The target is a bacterial DUF5667 domain-containing protein.

Target sequence: MKRFRKLLLASLALLFLASLAHGQTIQKDYLSNLEADKIRDAETPNERIKLFLTFADDRLKKFQYELDHPSQTRHSEILNYLMNSYIGCVDDASDLIQEGIEKQQNIRAGIDLMSNKAKEFLEILKKISADAKEIEIYKFNLDDAIEGTQDAISDAEKAKKNVAPAPTRRKN

Starting nanobody, numbered sequentially rather than by an antibody scheme: QVQLVESGGGLVQPRGSLRLSCAASGFTLKYYSVSWYRQAPGKEREMVSTISIRGSRTNYSDSVKGRFTISRDNAKNTVYLHMNSLKPEDTAVYYCNADYRPGGPWGQGTQVTVSS

This is the structural model for those sequences.
């Protein structure tokens, strides 16, 4: 029963409980309380972008772990929750980039980080798709996450053209 | 409280149209895929349509393809099922569900009755 998956079940129970506790507000309720505190406490948009990309990476690692070590209950729900939480984090980082462009904020570091990290995420997602392990359970959400990750890469590359580079542009 | 509320059902003539709404309160729908299901008397609940978290992917059961359209309006925290060319066999209670969390909420459902 739950005993041979104790460590995973404890980790997923914490995610589940933190999500439930957070579900009474209309905001990023897929974040744990600790993660939400980190986002709130961040001082700059670049720090928030980095945090969201860190959380996205965490969700992919947890997805791969659950895929290799299936929980005894709700395995399919856990896989799809983690995939959706992944792309939610990426989309929130993208939203911060778009907001930073509109408000002319200093967000070039966040844009560069998105471009680099989202390419790494895309490679992980493509490997999951190619491995096809239990893919019928999550293919719909995986394909959506792949498309969203590709869009995040494209948008970050476009944003590099709309945001001035670092102030070393003094005639090279 | 975390809630889903379906609305927009009613009695309609064959080949008529309805728009069902799935409104969430206590959580933000934009972070989740949403599915419509239906259950006719004496039958098991069956999937009707699903919309992905980003809204770019949709899926439909064969029985409703070409007649039903799922959409989302994240500003209103709501998902819609636009039902056209309704048939008597579409008569059922319609439910929405979000992949909110394992064991997440179901709504009370909304009755759709297609006469004749």
């Amino acid at each position: 029963m739950k005993r041979f998956r104790k460590l995973l079940l404890a980790s997923l129970a914490l995610l589940f409980l933190a999500s439930l506790a957070h579900g009474q507000t209309i905001q990023k309720d897929y974040l744990s309380n600790l993660e939400a505190d980190k986002i709130r406490d961040a001082e700059t948009p670049n720090e928030r972008i980095k945090l969201f990309l860190t959380f996205a990476d965490d969700r992919l690692k947890k997805f791969q772990y659950e895929l290799d070590h299936p929980s005894q209950t709700r395995h399919s729900e856990i896989l799809n929750y983690l995939m959706n939480s992944y792309i939610g984090c990426v989309d929130d980082a993208s939203d911060l980039i778009q907001e930073g462009i509109e408000k002319q904020q200093n967000i070039r570091a966040g844009i560069d980080l998105m471009s680099n990290k989202a390419k790494e995420f895309l490679e992980i997602l493509k490997k999951i798709s190619a491995d096809a392990k239990e893919i019928e359970i999550y293919k719909f959400n995986l394909d959506d996450a792949i498309e969203g990750t590709q869009d995040a890469i494209s948008d970050a590359e476009k944003a590099k053209k709309n945001v001035a580079p670092a102030p070393t542009r003094r005639k090279n | 409280q975390v809630q889903l509320v379906e609305s927009g059902g009613g009695l309609v003539q064959p080949r008529g149209s309805l728009r069902l709404s799935c409104a969430a309160s206590g959580f933000t729908l934009k972070y989740y895929s949403v599915s419509w299901y239906r259950q006719a008397p004496g039958k098991e609940r069956e999937m009707v349509s699903t919309i992905s978290i980003r809204g770019s992917r949709t899926n439909y059961s064969d029985s409703v393809k070409g007649r039903f359209t799922i959409s989302r309006d994240n500003a209103k925290n709501t998902v819609y099922l636009h039902m056209n060319s309704l048939k008597p066999e579409d008569t059922a209670v319609y439910y929405c569900n979000a992949d909110y969390r394992p064991g997440g909420p179901w709504g009370q459902g909304t009755q759709v009755t297609v006469s004749s």

All structures and binding effects described here are computational predictions, not experimental measurements.

The first trial combines p.Ser33Tyr in the binder's CDR1 with p.Pro102Asn in CDR3. Following these mutations, the complex shows essentially unchanged predicted binding. Tyr33 rests against target Asn141, which serine only grazes, but Asn102 gives up the proline's contacts with target Arg74, Glu77 and Ile78. Elsewhere, binder Lys30 gains a salt bridge to target Asp92, while binder Gly103 loses its backbone hydrogen bond to target Glu77. Gains and losses may cancel, and the starting design remains the parent for the next trial.

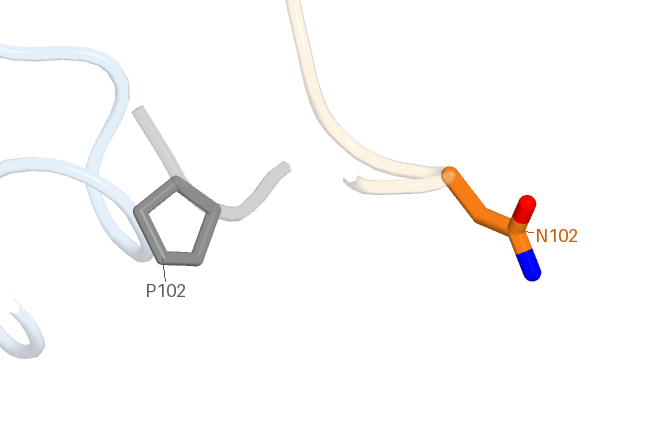
The p.Pro102Asn site, with the old side chain (gray) overlaid on the new pose (orange); target residues, blue in other close-ups, are too distant to be drawn. Dashes in these pictures mark polar contacts in a single prediction; the discussion ignores those that don't recur across predictions.

For the p.Ile51Met variant, altered in CDR2, the interface is predicted to bind no differently. Isoleucine and methionine alike only brush target Phe140, which suggests that this position contributes little directly. The mutation is not kept.

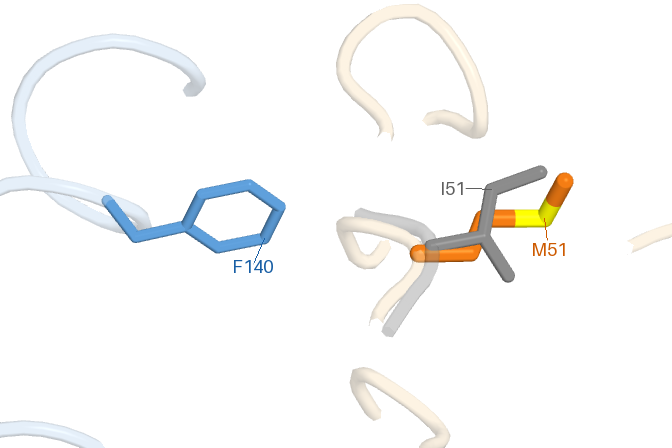
The p.Ile51Met mutation beside target Phe140.

For p.Arg57Asn with p.Asn59Asp, both in CDR2, the model expects binding to fall. Arg57 lies along target Phe140, Asp143 and Asp144 and forms a salt bridge with Glu147, whereas the shorter asparagine reaches only Phe140. Asp59 preserves its predecessor's contact with that ring. Removing a positive charge and adding a negative one near an acidic helix is plausibly unfavorable, although the two effects cannot be separated. The parent stands.

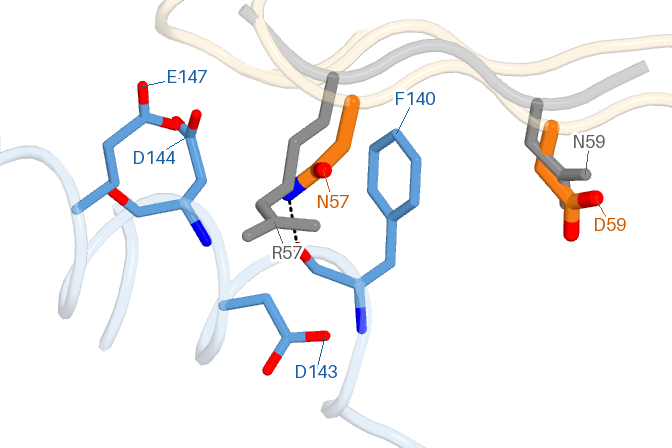
The p.Arg57Asn and p.Asn59Asp mutations with target Phe140, Asp143, Asp144 and Glu147.

The CDR1 variant p.Tyr32Trp shows far better predicted binding. Tyrosine contacts only target Asp29, while the larger indole spans Asp29 and Tyr30 in a target loop and Tyr81 and Asn84 on a helix. Neighboring binder Ser33 gains hydrogen bonds to target Asn84 and Asn141. Filling the space between loop and helix appears to outweigh the loss of hydrogen bonds to target Asp92 and Asp144 elsewhere. This variant becomes the parent.

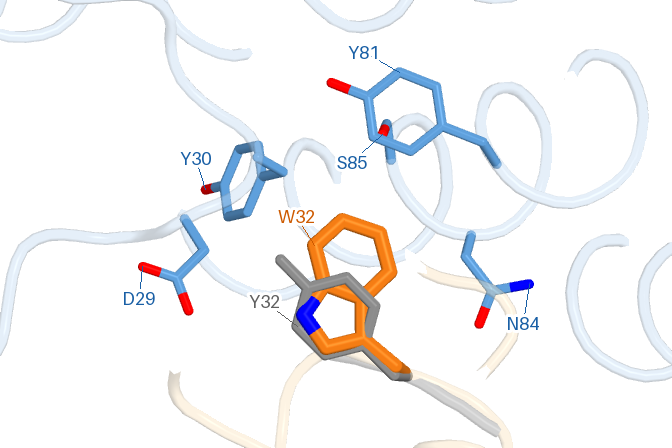
The p.Tyr32Trp mutation among target Asp29, Tyr30, Tyr81 and Asn84.

With p.Arg101Pro in place in CDR3, modelled binding is far weaker than for the parent. Arginine donates a hydrogen bond to the backbone of target Asp29 and leans against Tyr81. Proline has no such donor and hardly reaches the ring, and the backbone hydrogen bond from binder Ser33 to target Asn84 also disappears. The mutation is discarded.

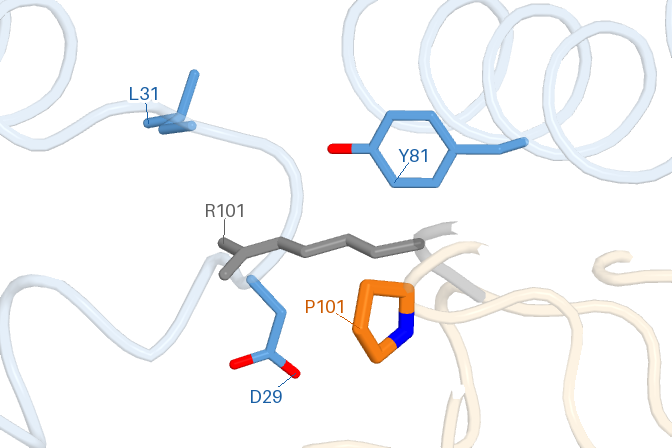
The p.Arg101Pro mutation with target Asp29, Leu31 and Tyr81.

Following p.Arg101Val at the same position, the complex shows severely impaired predicted binding. Valine likewise loses the bond to target Asp29 and most of the contact with Tyr81. Because it lacks proline's backbone constraint, the shared result points to the loss of arginine's reach and hydrogen bonding. Arg101 is retained.

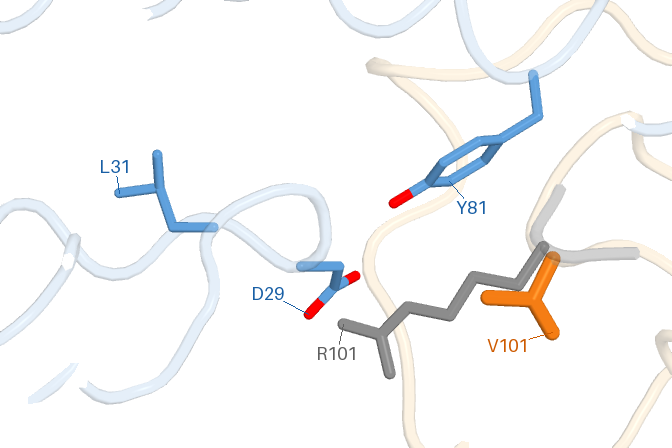
The p.Arg101Val mutation with target Asp29, Leu31 and Tyr81.

For the p.Ser33Arg variant in CDR1, the interface is computed to bind far worse. Serine forms hydrogen bonds with target Asn84 and Asn141, which arginine exchanges for contact with Phe140. Binder Asp99 also loses its contact with target Asn80. With Trp32 present in the binder, this site seems to suit a small hydroxyl-bearing residue that can pair with the target's amides. The parent is unchanged.

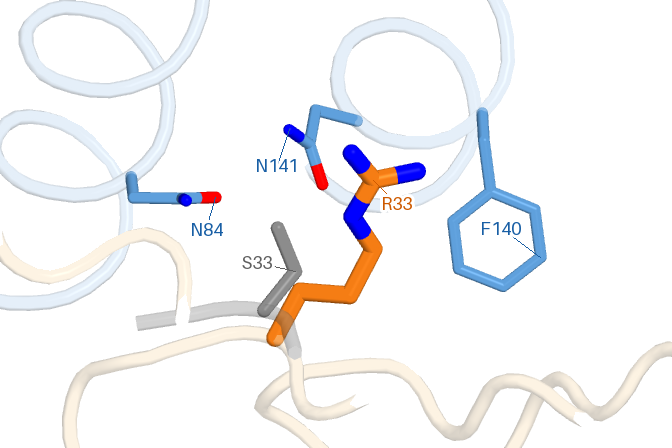
The p.Ser33Arg mutation with target Asn84, Phe140 and Asn141.

For p.Trp32Phe, also in CDR1, the model expects binding to fall sharply. Phenylalanine keeps target Tyr81 but relinquishes Asp29, Tyr30 and Asn84, and binder Ser33 loses the hydrogen bonds it acquired alongside tryptophan. Since tyrosine also fares much worse here, an aromatic ring alone seems insufficient, and the breadth of the indole probably matters. Trp32 stays.

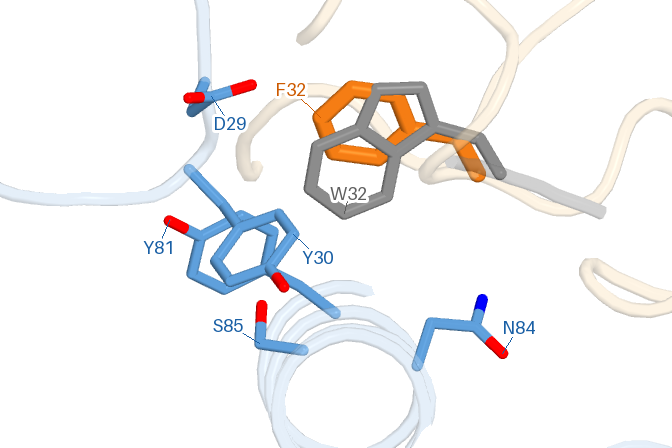
The p.Trp32Phe mutation among target Asp29, Tyr30, Tyr81 and Asn84.

The CDR3 variant p.Asp99Thr shows roughly unchanged predicted binding. Threonine maintains contact with target Asn80 and trades a hydrogen bond to Asn141 for one to Asn84, while binder Arg101 loses its packing against target Tyr81. The negative charge therefore appears dispensable when another polar residue replaces it, but the mutation is not carried forward.

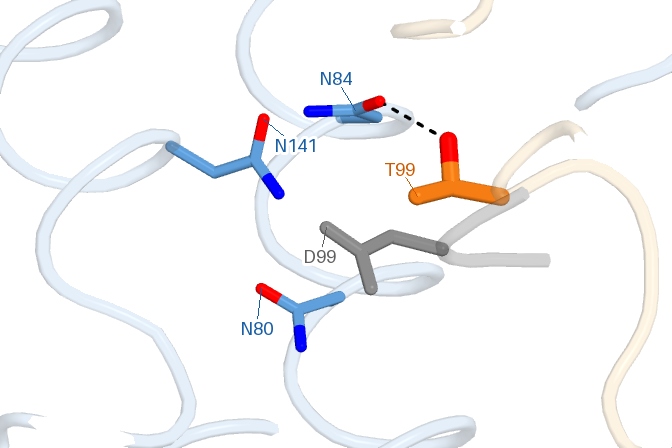
The p.Asp99Thr mutation with target Asn80, Asn84 and Asn141.

With p.Ser33Thr in CDR1 and p.Ser52Asn in CDR2, predicted binding is stronger than for the parent. Thr33 preserves the hydrogen bonds to target Asn84 and Asn141 and, being a methyl group larger, also meets Phe140. Asn52 still sits against target Phe140 and Asp144 and restores a hydrogen bond to the latter, although binder Arg54 loses its salt bridge to target Asp151. Either modest enlargement, or both, could account for the gain, and the pair passes into the new parent.

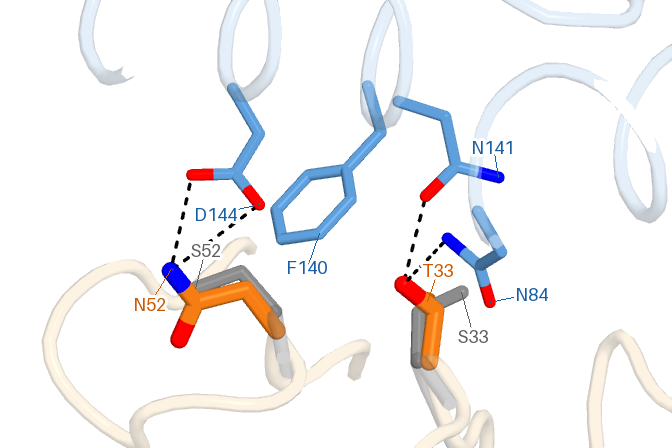
The p.Ser33Thr and p.Ser52Asn mutations with target Asn84, Phe140, Asn141 and Asp144.

The next trial introduces p.Gly26Leu in CDR1, p.Ile53Asn and p.Arg54Lys in CDR2, and p.Tyr100Arg in CDR3. Following these mutations, the complex shows improved binding in the model. Asn53 replaces a hydrophobic contact with target Ile87 by a hydrogen bond to Asp91, with which binder Lys54 maintains the existing salt bridge. Arg100 forms a salt bridge with target Asp29, where tyrosine only skims target Tyr81. Binder Trp32 and Arg101 respectively add a hydrogen bond and a salt bridge to that same aspartate, while position 26 makes no lasting contact before or after. Better pairing with the target's carboxylates is a likely explanation, though no single mutation can be credited. All four are carried forward.

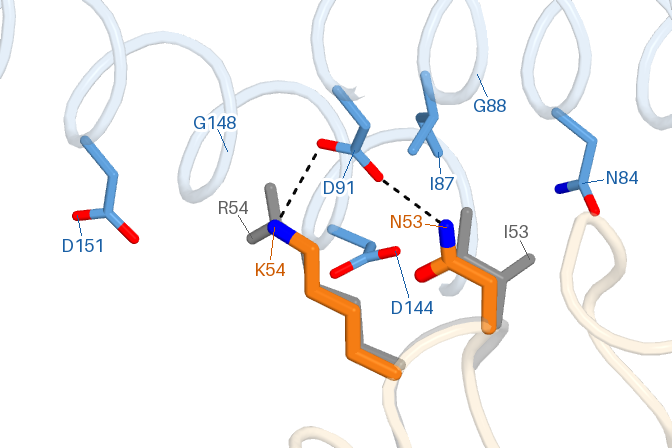
The p.Ile53Asn and p.Arg54Lys mutations with target residues including Ile87, Asp91, Asp144 and Asp151.

For the p.Tyr31Phe variant in CDR1, the interface is expected to bind about as well as before. Phenylalanine stays against target Lys28 and Tyr30, though no longer Asp29, suggesting that the ring matters more than the hydroxyl. The parent keeps Tyr31.

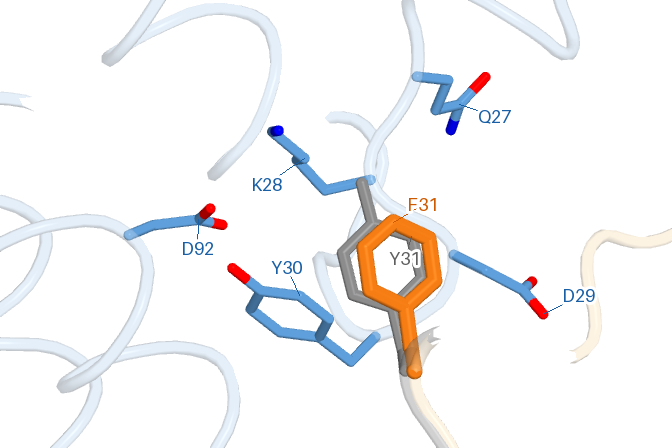
The p.Tyr31Phe mutation beside target Lys28, Asp29 and Tyr30.

For p.Arg57Met in CDR2 with p.Asp99Gly in CDR3, the model expects binding to fall steeply. Methionine covers the same target residues, Phe140, Asp143 and Asp144, but cannot form arginine's salt bridges to Asp144 and Glu147. Glycine forfeits the contact with target Asn80 and the hydrogen bond to Asn141. The binder also shifts, and its Arg101 loses the salt bridge to target Asp29. Lost charge pairing and a more flexible CDR3 may both contribute, and neither mutation is kept.

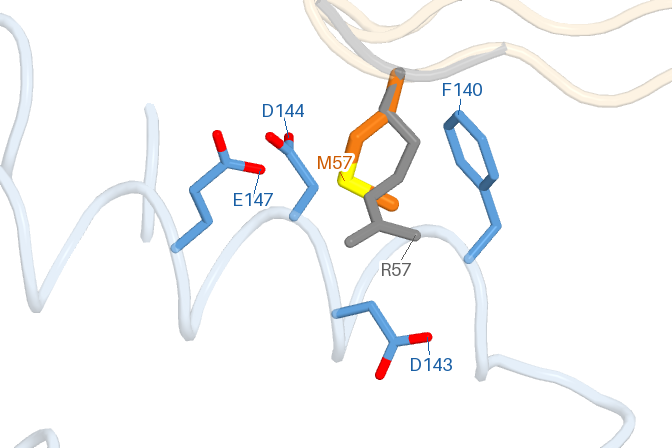
The p.Arg57Met site, with the old binder overlaid on the new pose, beside target Phe140, Asp143, Asp144 and Glu147.

The variant carrying p.Arg101Lys and p.Pro102Arg in CDR3 shows poorer predicted binding. Lys101 still lies against target Tyr81 but, despite its charge, makes neither the hydrogen bond nor the salt bridge to Asp29. Pro102 fits against target Arg74, Glu77, Ile78 and Tyr81, whereas arginine only grazes Arg74, and binder Gly103 loses its backbone bond to target Glu77. Shape thus appears to matter here as well as charge. The parent stands.

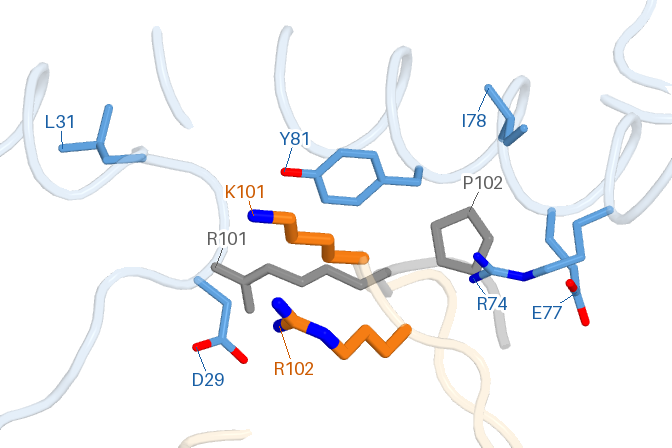
The p.Arg101Lys and p.Pro102Arg mutations with target Asp29, Arg74, Glu77, Ile78 and Tyr81.

With p.Lys54Asp in place in CDR2, computed binding is far weaker than for the parent. The salt bridge to target Asp91 is lost and aspartate finds no stable partner, probably because the carboxylates repel. The binder settles differently, and its Tyr31 loses contact with target Lys28, Asp29 and Tyr30. Lys54 is retained.

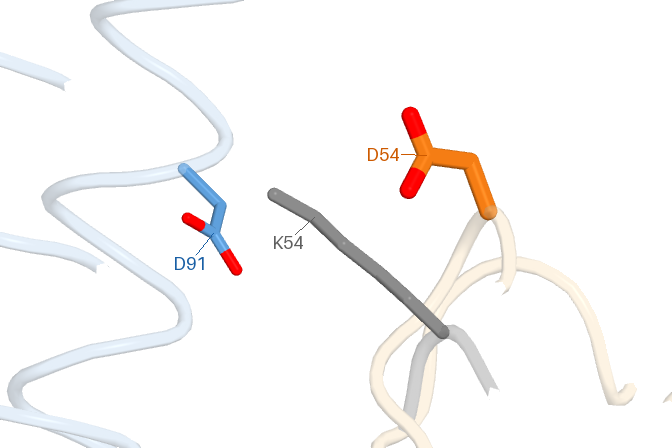
The p.Lys54Asp mutation with target Asp91.

Following p.Trp32Phe, p.Asn53Ala, p.Arg57Lys and p.Arg101Gly, spread across all three CDRs, the complex shows impaired predicted binding. Phe32 touches only target Asp29, Ala53 loses the hydrogen bond to target Asp91, and Gly101 has no side chain to engage target Asp29. Lys57 preserves arginine's packing and its salt bridge to target Glu147, but not that to Asp144. The penalty is smaller than for p.Trp32Phe alone in an earlier parent, which the contacts do not clearly explain. None of these mutations is kept.

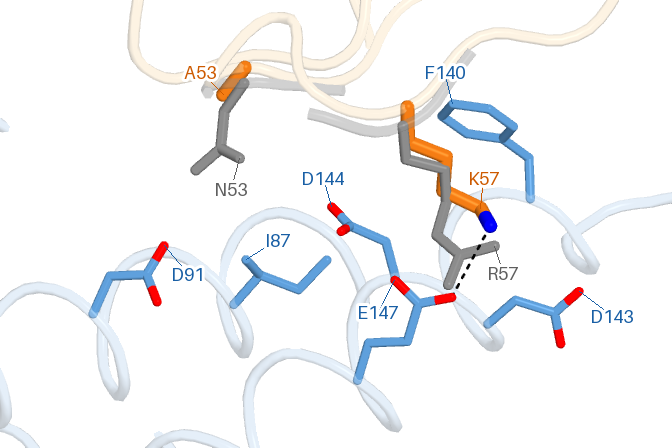
The p.Arg57Lys and p.Asn53Ala mutations with target Ile87, Asp91, Phe140, Asp143, Asp144 and Glu147.

The best design overall carries p.Gly26Leu, p.Tyr32Trp, p.Ser33Thr, p.Ser52Asn, p.Ile53Asn, p.Arg54Lys and p.Tyr100Arg. It is predicted to bind far better than the starting nanobody, through a confidently modelled interface.

Final sequence: QVQLVESGGGLVQPRGSLRLSCAASLFTLKYWTVSWYRQAPGKEREMVSTINNKGSRTNYSDSVKGRFTISRDNAKNTVYLHMNSLKPEDTAVYYCNADRRPGGPWGQGTQVTVSS

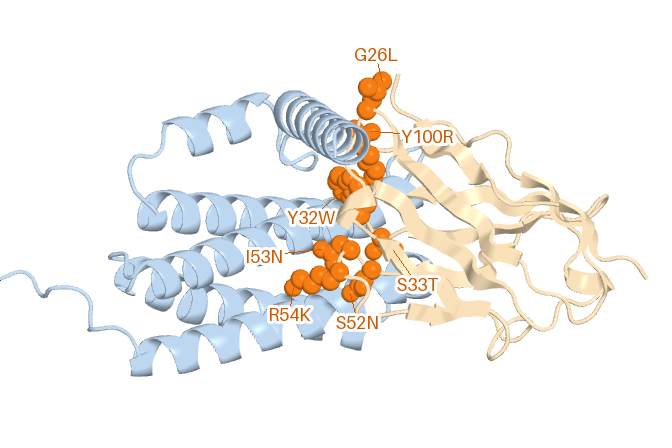
The final complex, with the target in pale blue, the binder in pale orange and the side chains that differ from the start as orange spheres.

Against this target, the predictions favor a binder that combines aromatic packing with positive charges and hydrogen-bond donors directed at acidic residues. Tryptophan at binder position 32 has the clearest support, bridging the target's Asp29–Tyr30 loop and the helix bearing Tyr81 and Asn84. Beside it, position 33 suits serine or threonine, which bond to target Asn84 and Asn141. In CDR3, the predictions favor Arg101 against target Asp29 and Tyr81, and in CDR2, a basic residue at 54 facing target Asp91 and arginine at 57 facing target Asp144 and Glu147. Binder Asn52, Asn53 and Arg100 fit the same pattern, and Pro102 fits the target helix, although these, like Arg57, are tested only in combination.

Binder positions 31, 51 and 99 tolerate the modest substitutions tried singly. The changes to avoid, according to the predictions, are a smaller ring at 32, arginine at 33, a short nonpolar residue at 101, and the removal or reversal of the positive charges that CDR2 presents to the target's acidic helices.